# Tuning a minibinder against methylated-DNA--[protein]-cysteine S-methyltransferase

The surface this binder covers centres on a glycine-rich loop leading into an arginine-bearing helix, flanked by a phenylalanine patch and a serine-rich loop. It belongs to the DNA repair protein methylated-DNA--[protein]-cysteine S-methyltransferase.

Target: MTTYTVETLDTPDGPFTLVENPEGAVVAAGWSADVEGVAGRARLAPADLTAGACRASAAVRAFYAGDVEAPARVPVAQHGTAFQRAVWTALREIPRGEVRRYGELAAELGSPGASRAVGAACGRNAVALFVPCHRVVGASGSLTGFAWGVEVKRELLTREGATV

Starting 89-residue minibinder: EKELTKEEYISEIEKYLKLFEENPELKENVIEYLKEHGDDEEDIREDFDIIEELKKKGELEKKTPIQLEGNLVSLEVDKAIEDIYIKQQ

Co-folded model of the target and the binder:
């Protein structure tokens, strides 16, 4: 029986919930106190969750204390199609302080003309912050399409030193 | 669901490109639908333009299955048409 550890932290952007597997990899995370909602994005049932201290919580605290690179060092685990996983891997390669347009990321993946599919994969990202889908913006610079709200997306980019 | 072969991905992409070529009004309705569902219109039009150019240049054959998967998903034509049809009921 696999048991996942769930923890909710207070942050300047509101409550943040993260879920870790037994190996210490983050499998779900987002700015919400709704544990079932956050875990549900990774298709985890409430019965599989146990409240406790997550190892990755230190990286969240470090991020808000100014070490904006701390989340990048945390292991993550997500299931998805080969294309979705390629997008999520590429997201982790975007340096802090930089952004990509959806079309730029699509081209980097060898799939020019897949901007919307990249956006959809970003929206299906269950592991917010640690898989930095907030670093991708629309062709016009639009911040819309962030599951946790445009205000949180803007604050993350500001903390990371991004110029949009 | 079973992974599509490269040929199957290309066939699906070409099917939708032909459908839009034969039905330009439908293409515009699909674009409007996608825009109403939160997509950036500039991204939508650029995606279709690029995919159409790749077909015209014969470059779809140069793509890997993972790249073709991304392009097929971006078209999302079946879902858009189905939802447009239901909305007009």
């Amino acid at each position: 029986m696999t048991t996942y550890t769930v923890e909710t932290l207070d942050t300047p952007d509101g409550p943040f919930t993260l879920v870790e597997n037994p190996e210490g990899a983050v499998v779900a995370a987002g700015w919400s106190a709704d544990v079932e909602g956050v875990a549900g994005r990774a298709r985890l049932a409430p019965a599989d969750l146990t409240a406790g201290a997550c190892r990755a919580s230190a990286a969240v605290r470090a991020f808000y204390a100014g070490d904006v690179e701390a989340p990048a060092r945390v292991p993550v685990a997500q299931h998805g199609t080969a294309f979705q996983r390629a997008v999520w891997t590429a997201l982790r390669e975007i340096p802090r302080g930089e952004v990509r347009r959806y079309g730029e990321l699509a081209a980097e993946l060898g799939s020019p003309g897949a901007s919307r599919a990249v956006g959809a994969a970003c929206g299906r990202n269950a592991v917010a912050l640690f898989v930095p889908c907030h670093r991708v913006v629309g062709a016009s610079g639009s911040l819309t399409g962030f599951a946790w709200g445009v205000e949180v997306k803007r604050e993350l980019l500001t903390r990371e030193g991004a110029t949009v | 669901e079973k992974e599509l072969t490269k040929e199957e991905y290309i066939s699906e992409i070409e099917k939708y490109l032909k459908l839009f070529e034969e039905n330009p009004e439908l293409k515009e309705n699909v674009i409007e639908y996608l825009k109403e569902h939160g997509d950036d219109e500039e991204d939508i039009r650029e995606d279709f333009d690029i995919i159409e150019e790749l077909k015209k240049k014969g470059e779809l054959e140069k793509k890997t299955p993972i790249q073709l998967e991304g392009n097929l998903v971006s078209l999302e034509v079946d879902k858009a048409i189905e939802d447009i049809y239901i909305k007009q009921q």

All structures and binding changes here are computational predictions, not laboratory measurements. Each variant is built on and compared with the incumbent, the best design so far. Mutated residues are always the binder's, and their contact partners are the target's.

## Lys55 to Tyr

Lys55, on helix 3, makes no lasting target contact. With tyrosine there, the variant ranks higher and becomes the incumbent. Tyr55 makes none either, so any effect seems indirect, although binder Glu69 gains a hydrogen bond to the Phe83 backbone.

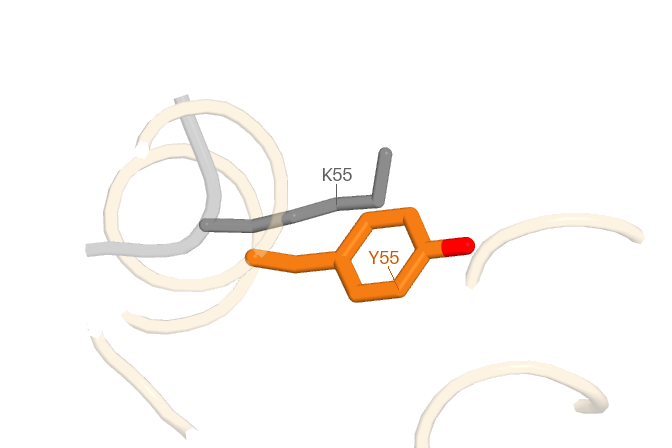
Lys55 to Tyr, with the old side chain gray and the new orange; target residues, blue in close-ups, are too distant to appear. These views use one predicted model apiece and draw its polar contacts as dashes; the description keeps to bonds found in a majority of the models.

## Glu69 to Asp, Ser74 to Gln

On helix 4, Glu69 hydrogen-bonds to Thr81 and Phe83, and Ser74 to Gly113, Arg116 and Ala117. Computed binding drops sharply. No reliable pose emerges, perhaps because those bonds depend on side-chain length.

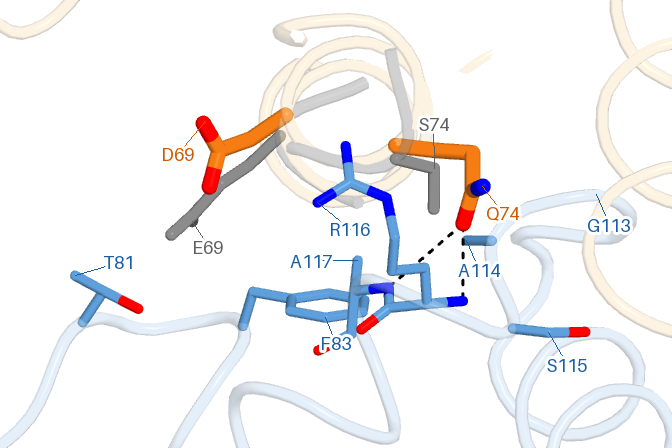
Glu69 to Asp and Ser74 to Gln, with target Thr81, Phe83 and Gly113 through Ala117.

## His37 to Arg, Ile66 to Glu

His37 on helix 2 has no steady partner, while Ile66 on helix 4 rests against Ala82 and Phe83. The pair underperforms in silico. Glu66 keeps those neighbours, but a charge probably suits this nonpolar patch poorly.

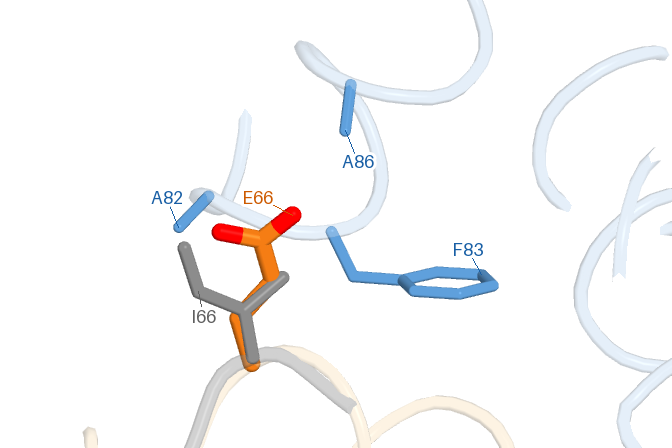
Ile66 to Glu beside target Ala82, Phe83 and Ala86.

## Glu1 to Arg, Leu54 to Lys

Terminal Glu1 lies against Thr81, and Leu54 on helix 3 grazes Pro112. Predicted affinity decreases steeply, and the binder cannot be placed confidently. Such light contacts do not explain the loss.

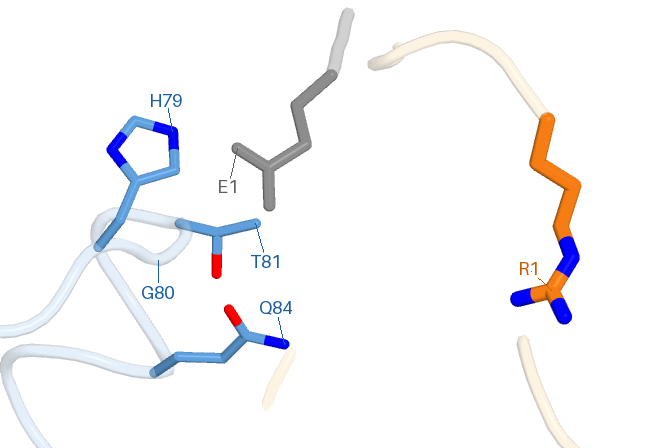
Glu1 to Arg, overlaid on the incumbent's pose, near target Gly80 and Thr81.

## Glu69 to Trp, Ser74 to Trp

Glu69 and Ser74 tie helix 4 to the target around Thr81 and Gly113. The double tryptophan variant ranks lower. It docks differently, with the Trp69 backbone bonded to Arg41 and Trp74 unengaged, suggesting that the original site cannot accommodate both rings.

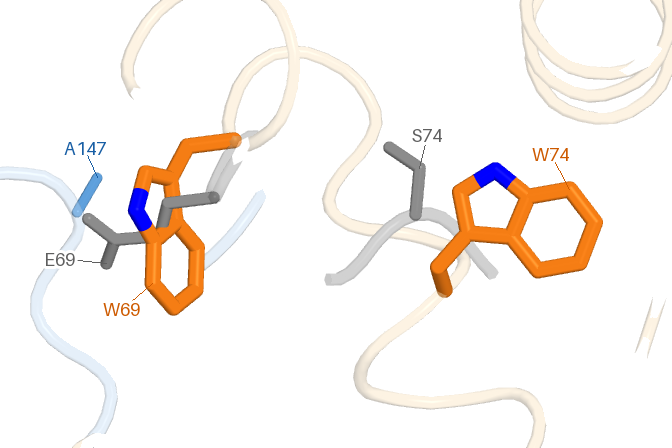
Glu69 to Trp and Ser74 to Trp, with target Ala147 and the old binder overlaid on the new pose.

## Glu1 to Asp, Ile51 to Thr, Leu54 to Pro

Glu1 meets Thr81, while on helix 3 Ile51 covers Gly113 and Leu54 brushes Pro112. These mutations are predicted to diminish binding greatly. The contacts fade at each position, and proline may also distort the helix.

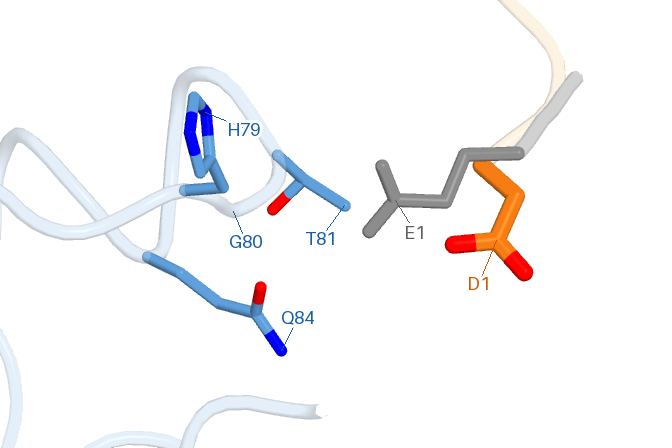
Glu1 to Asp near target Gly80, Thr81 and Gln84.

## Asp39 to Tyr, Ser74 to Gly

Loop residue Asp39 forms a salt bridge with Arg116, and Ser74 bonds to the Gly113 and Ala117 backbones. Computed binding goes down. Tyr39 leans on Arg116 and Gly119, while Gly74 loses touch. The new packing apparently cannot replace the polar interactions.

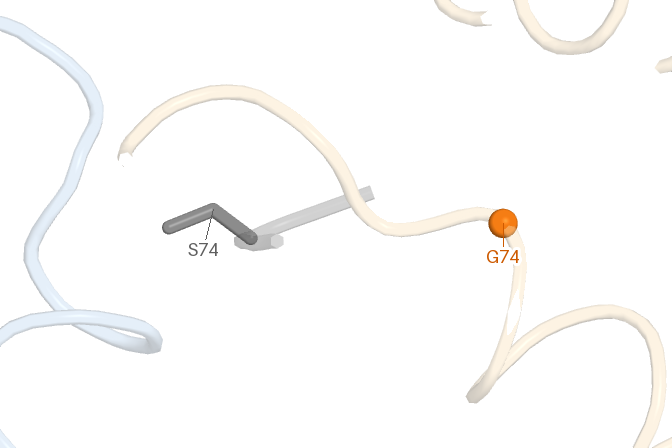
Ser74 to Gly, with the old binder overlaid on the new pose and no target residue in range.

## Asp43 to Gly, Asp47 to Leu

On helix 3, Asp43 touches Ser115, and Asp47 hydrogen-bonds to that serine and the backbone from Ala114 to Arg116. The variant ranks far lower, with no dependable pose. Asp47 probably caps the start of the target helix, accepting bonds from exposed amides as leucine cannot.

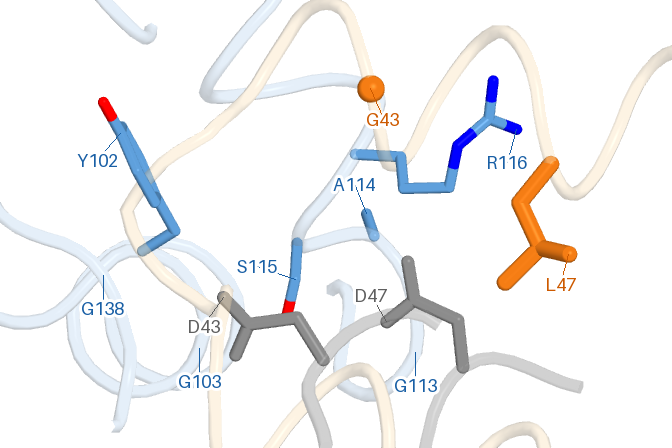
Asp43 to Gly and Asp47 to Leu, overlaid on the incumbent's pose, near target Gly113 through Arg116.

## Lys63 to Tyr, Gly70 to Asp

Loop residue Lys63 bonds to the Gly110 backbone, and Gly70 on helix 4 skims Phe83, Ala114 and Ala117. This variant underperforms badly in silico. Tyr63 meets Pro112 and Asp70 bonds to Ser111, but binder Ile66 leaves Ala82 and Phe83. A side chain at 70 may wedge the surfaces apart.

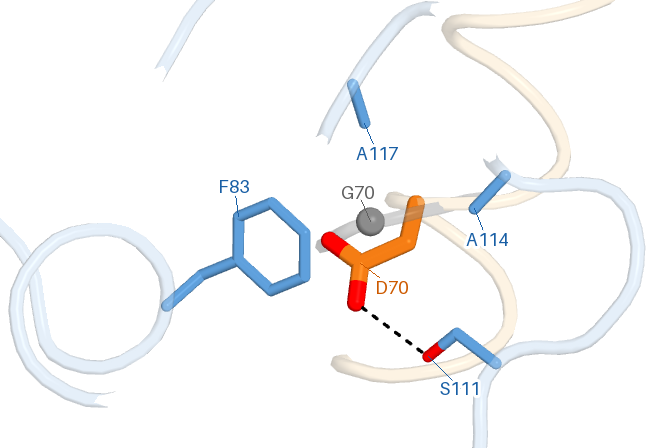
Gly70 to Asp among target Phe83, Ser111, Ala114 and Ala117.

## Ile51 to Lys

Ile51 sits over Gly113. With this mutation alone, predicted affinity decreases sharply and the pose becomes uncertain. Glycine leaves the target backbone accessible, and a nonpolar cover likely suits it better than a charge.

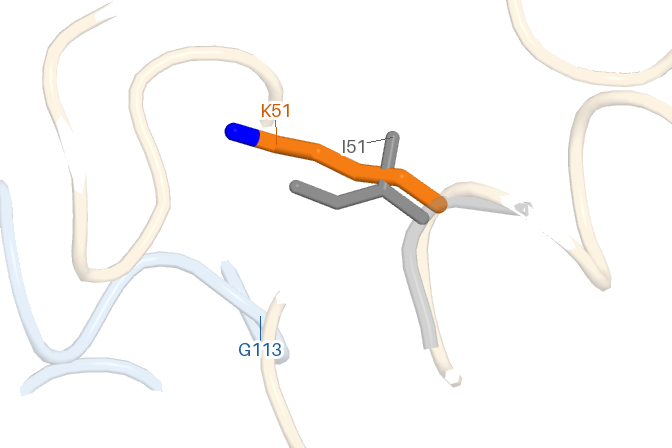
Ile51 to Lys, overlaid on the incumbent's pose, beside target Gly113.

## Ile44 to Val, Ile50 to Thr, Ile66 to Val

On helix 3, Ile44 touches Arg116 and Ile50 touches Pro112 and Gly113, while Ile66 on helix 4 meets Ala82 and Phe83. Computed binding goes up, and all three mutations carry forward. The smaller residues keep their partners, and binder Asp43 now reaches Ala139. Trimming may allow closer seating, though no single mutation can be credited.

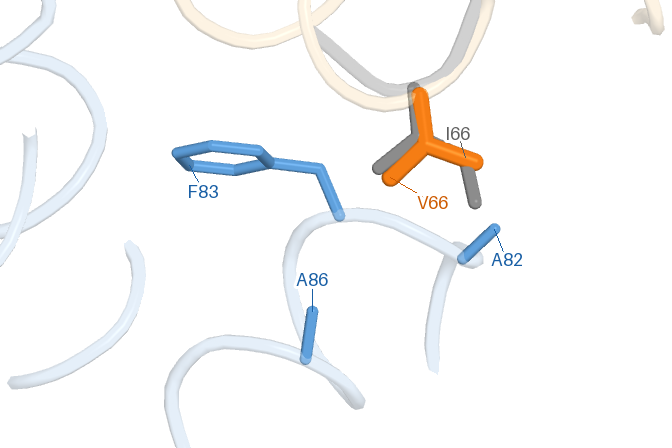
Ile66 to Val beside target Ala82, Phe83 and Ala86.

## Asp47 to Glu, Ile51 to Leu, Val66 to Glu

Asp47 bonds to Ala114 through Arg116, Ile51 covers Gly113, and Val66 meets Ala82 and Phe83. The combination ranks far lower. Leu51 and Glu66 keep those neighbours, but Glu47 loses the bonds to Ala114 and the Ser115 side chain. An overlong cap and a charge beside Phe83 could both contribute.

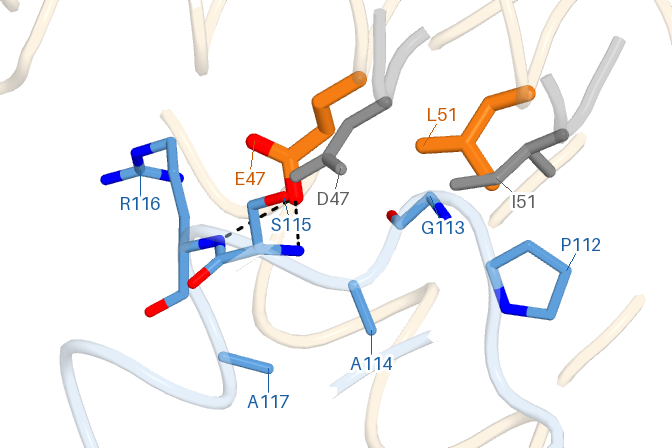
Asp47 to Glu and Ile51 to Leu, with target Pro112 through Ala117.

## Glu32 to Lys

Glu32, on helix 2, has no steady target partner. Predicted affinity is essentially unchanged, so the incumbent stays. Lys32 is equally unengaged, which probably explains the tolerance.

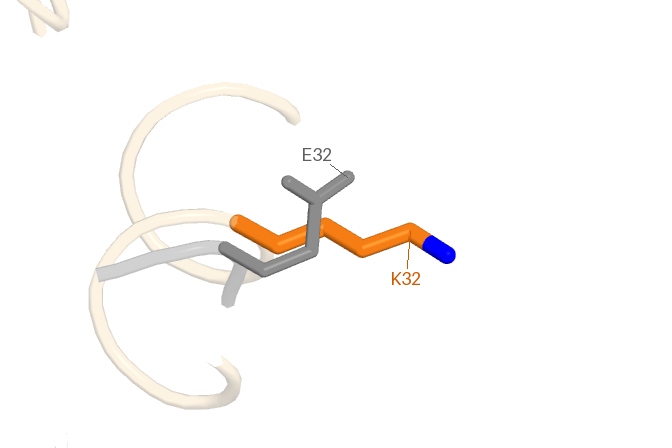
Glu32 to Lys, with no target residue near enough to draw.

## Lys63 to Leu, Asn71 to Leu

Lys63 bonds to the backbone of Gly110, and Asn71 on helix 4 to that of Pro112. The variant outperforms the incumbent in silico and replaces it. Leu63 only grazes Gly110, Leu71 spreads over Ser111, Gly113 and Ala114, and binder Ser74 gains a bond to Gly113. Broader packing plausibly outweighs the lost bonds, although neither leucine is tested alone.

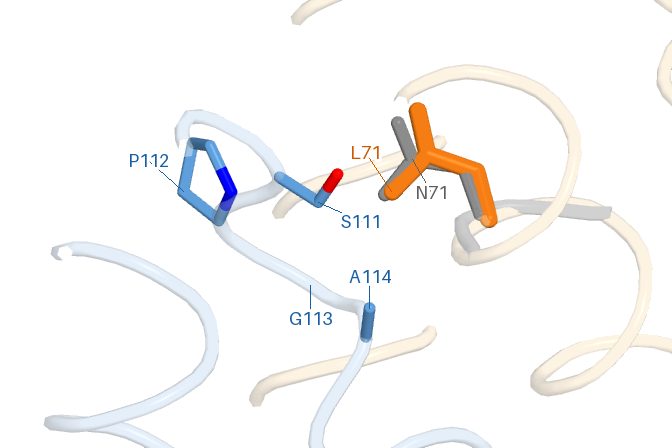
Asn71 to Leu against target Ser111 through Ala114.

## Asp43 to Glu, Asp47 to Leu, Val66 to Phe

Asp43 contacts Ser115 and Ala139, Asp47 bonds to Ser115 and Arg116, and Val66 meets Ala82 and Phe83. Computed binding falls steeply. The pose shifts and Phe66 reaches Ala86, but Glu43 hardly engages and Leu47 keeps only Gly113. Lost aspartate hydrogen bonds are a likely cause.

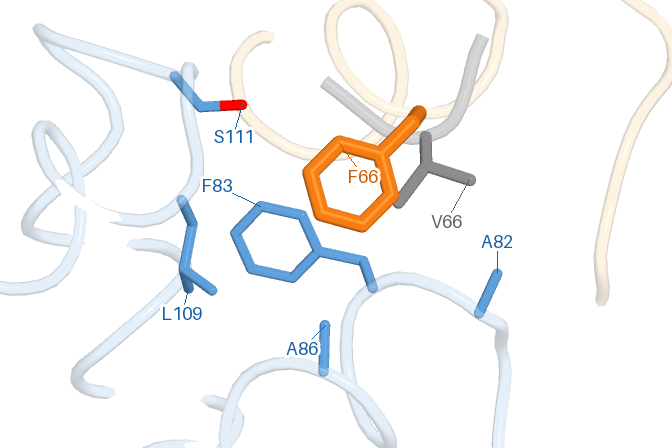
Val66 to Phe near target Ala82, Phe83 and Ala86.

## Asp47 to Gln, Gly70 to Val

Asp47 holds the Ser115 and Arg116 backbones, while Gly70 lies lightly against Phe83. The pair is predicted to diminish binding severely. Gln47 misses the Ser115 backbone, Val70 presses on Phe83, and binder Val66 loses Ala82. Weaker capping and crowding may both matter.

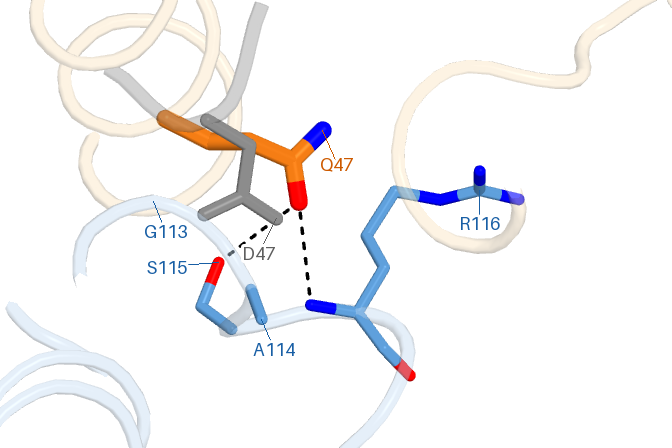
Asp47 to Gln beside target Gly113 through Arg116.

## Gly70 to Phe, Leu71 to Tyr, Val73 to Tyr

Along helix 4, Gly70 skims Phe83, Leu71 covers the Gly113 loop, and Val73 touches Ala117. This aromatic variant ranks much lower. The rings add contacts, including Ser111, Pro112 and Ala120, but binder Ile51 and Val66 lose theirs, suggesting that bulk props the interface open.

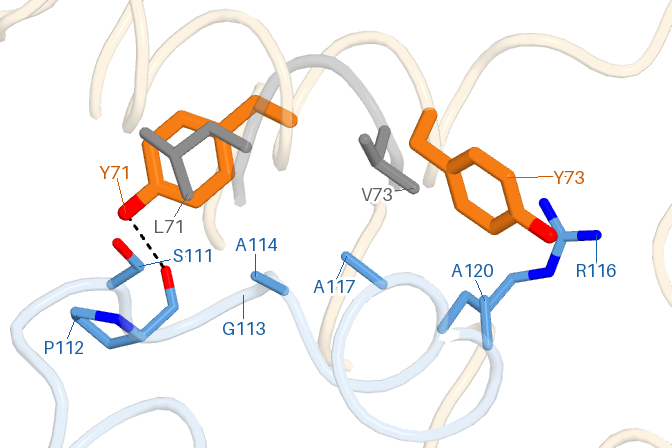
Leu71 to Tyr and Val73 to Tyr, near target Pro112, Arg116, Ala117 and Ala120.

## Leu34 to Arg, Asp47 to Tyr

Leu34 on helix 2 rests against Arg116, whose backbone bonds to Asp47. Predicted affinity decreases greatly. Arg34 puts a positive charge beside Arg116, and Tyr47 touches Gly113 and Arg116 without hydrogen bonds. Repulsion probably compounds the missing cap.

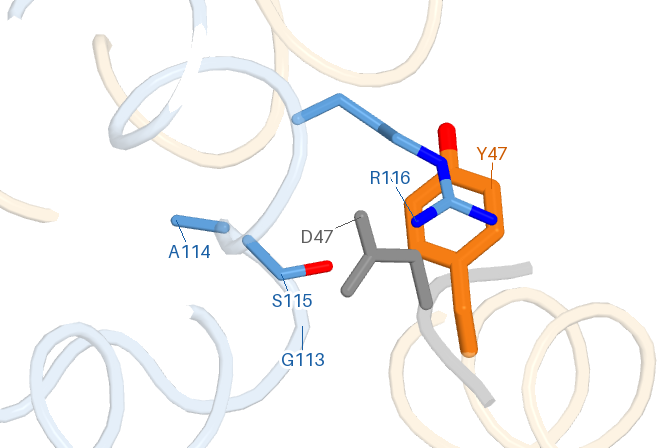
Asp47 to Tyr beside target Gly113 through Arg116.

## What this target wants

The best design is the Lys63 to Leu, Asn71 to Leu variant, which also carries Tyr55, Val44, Thr50 and Val66. It ranks far higher than the start, with a confidently predicted interface.

Final design: EKELTKEEYISEIEKYLKLFEENPELKENVIEYLKEHGDDEEDVREDFDTIEELYKKGELEKLTPVQLEGLLVSLEVDKAIEDIYIKQQ

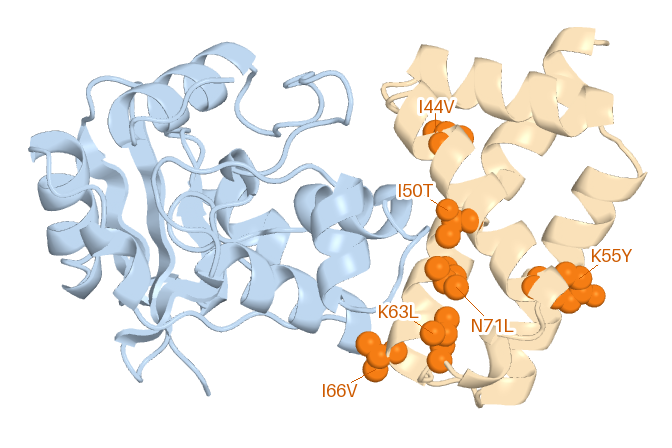
The final complex, with the target pale blue, the binder pale orange and side chains changed from the start as orange spheres.

The predictions favor short polar side chains facing the target backbone: binder Asp47 at Ser115 and Arg116, Asp40 and Asp43 at the Ala139 loop, and Ser74 at Gly113 and Ala117. Every variant replacing Asp47 ranks far lower, though each carries other mutations too. Binder Asp39 pairs with Arg116, and Glu69 reaches Thr81 and Phe83.

Around these, they favor modest nonpolar residues on the binder: Ile51 over Gly113, Val66 on Ala82 and Phe83, and Leu71 along the glycine-rich loop, with glycine kept at 70. They disfavor lysine at 51 and, on the weaker evidence of combined mutations, glutamate at 66, positive charge beside target Arg116, and bulky rings on the contact face of helix 4.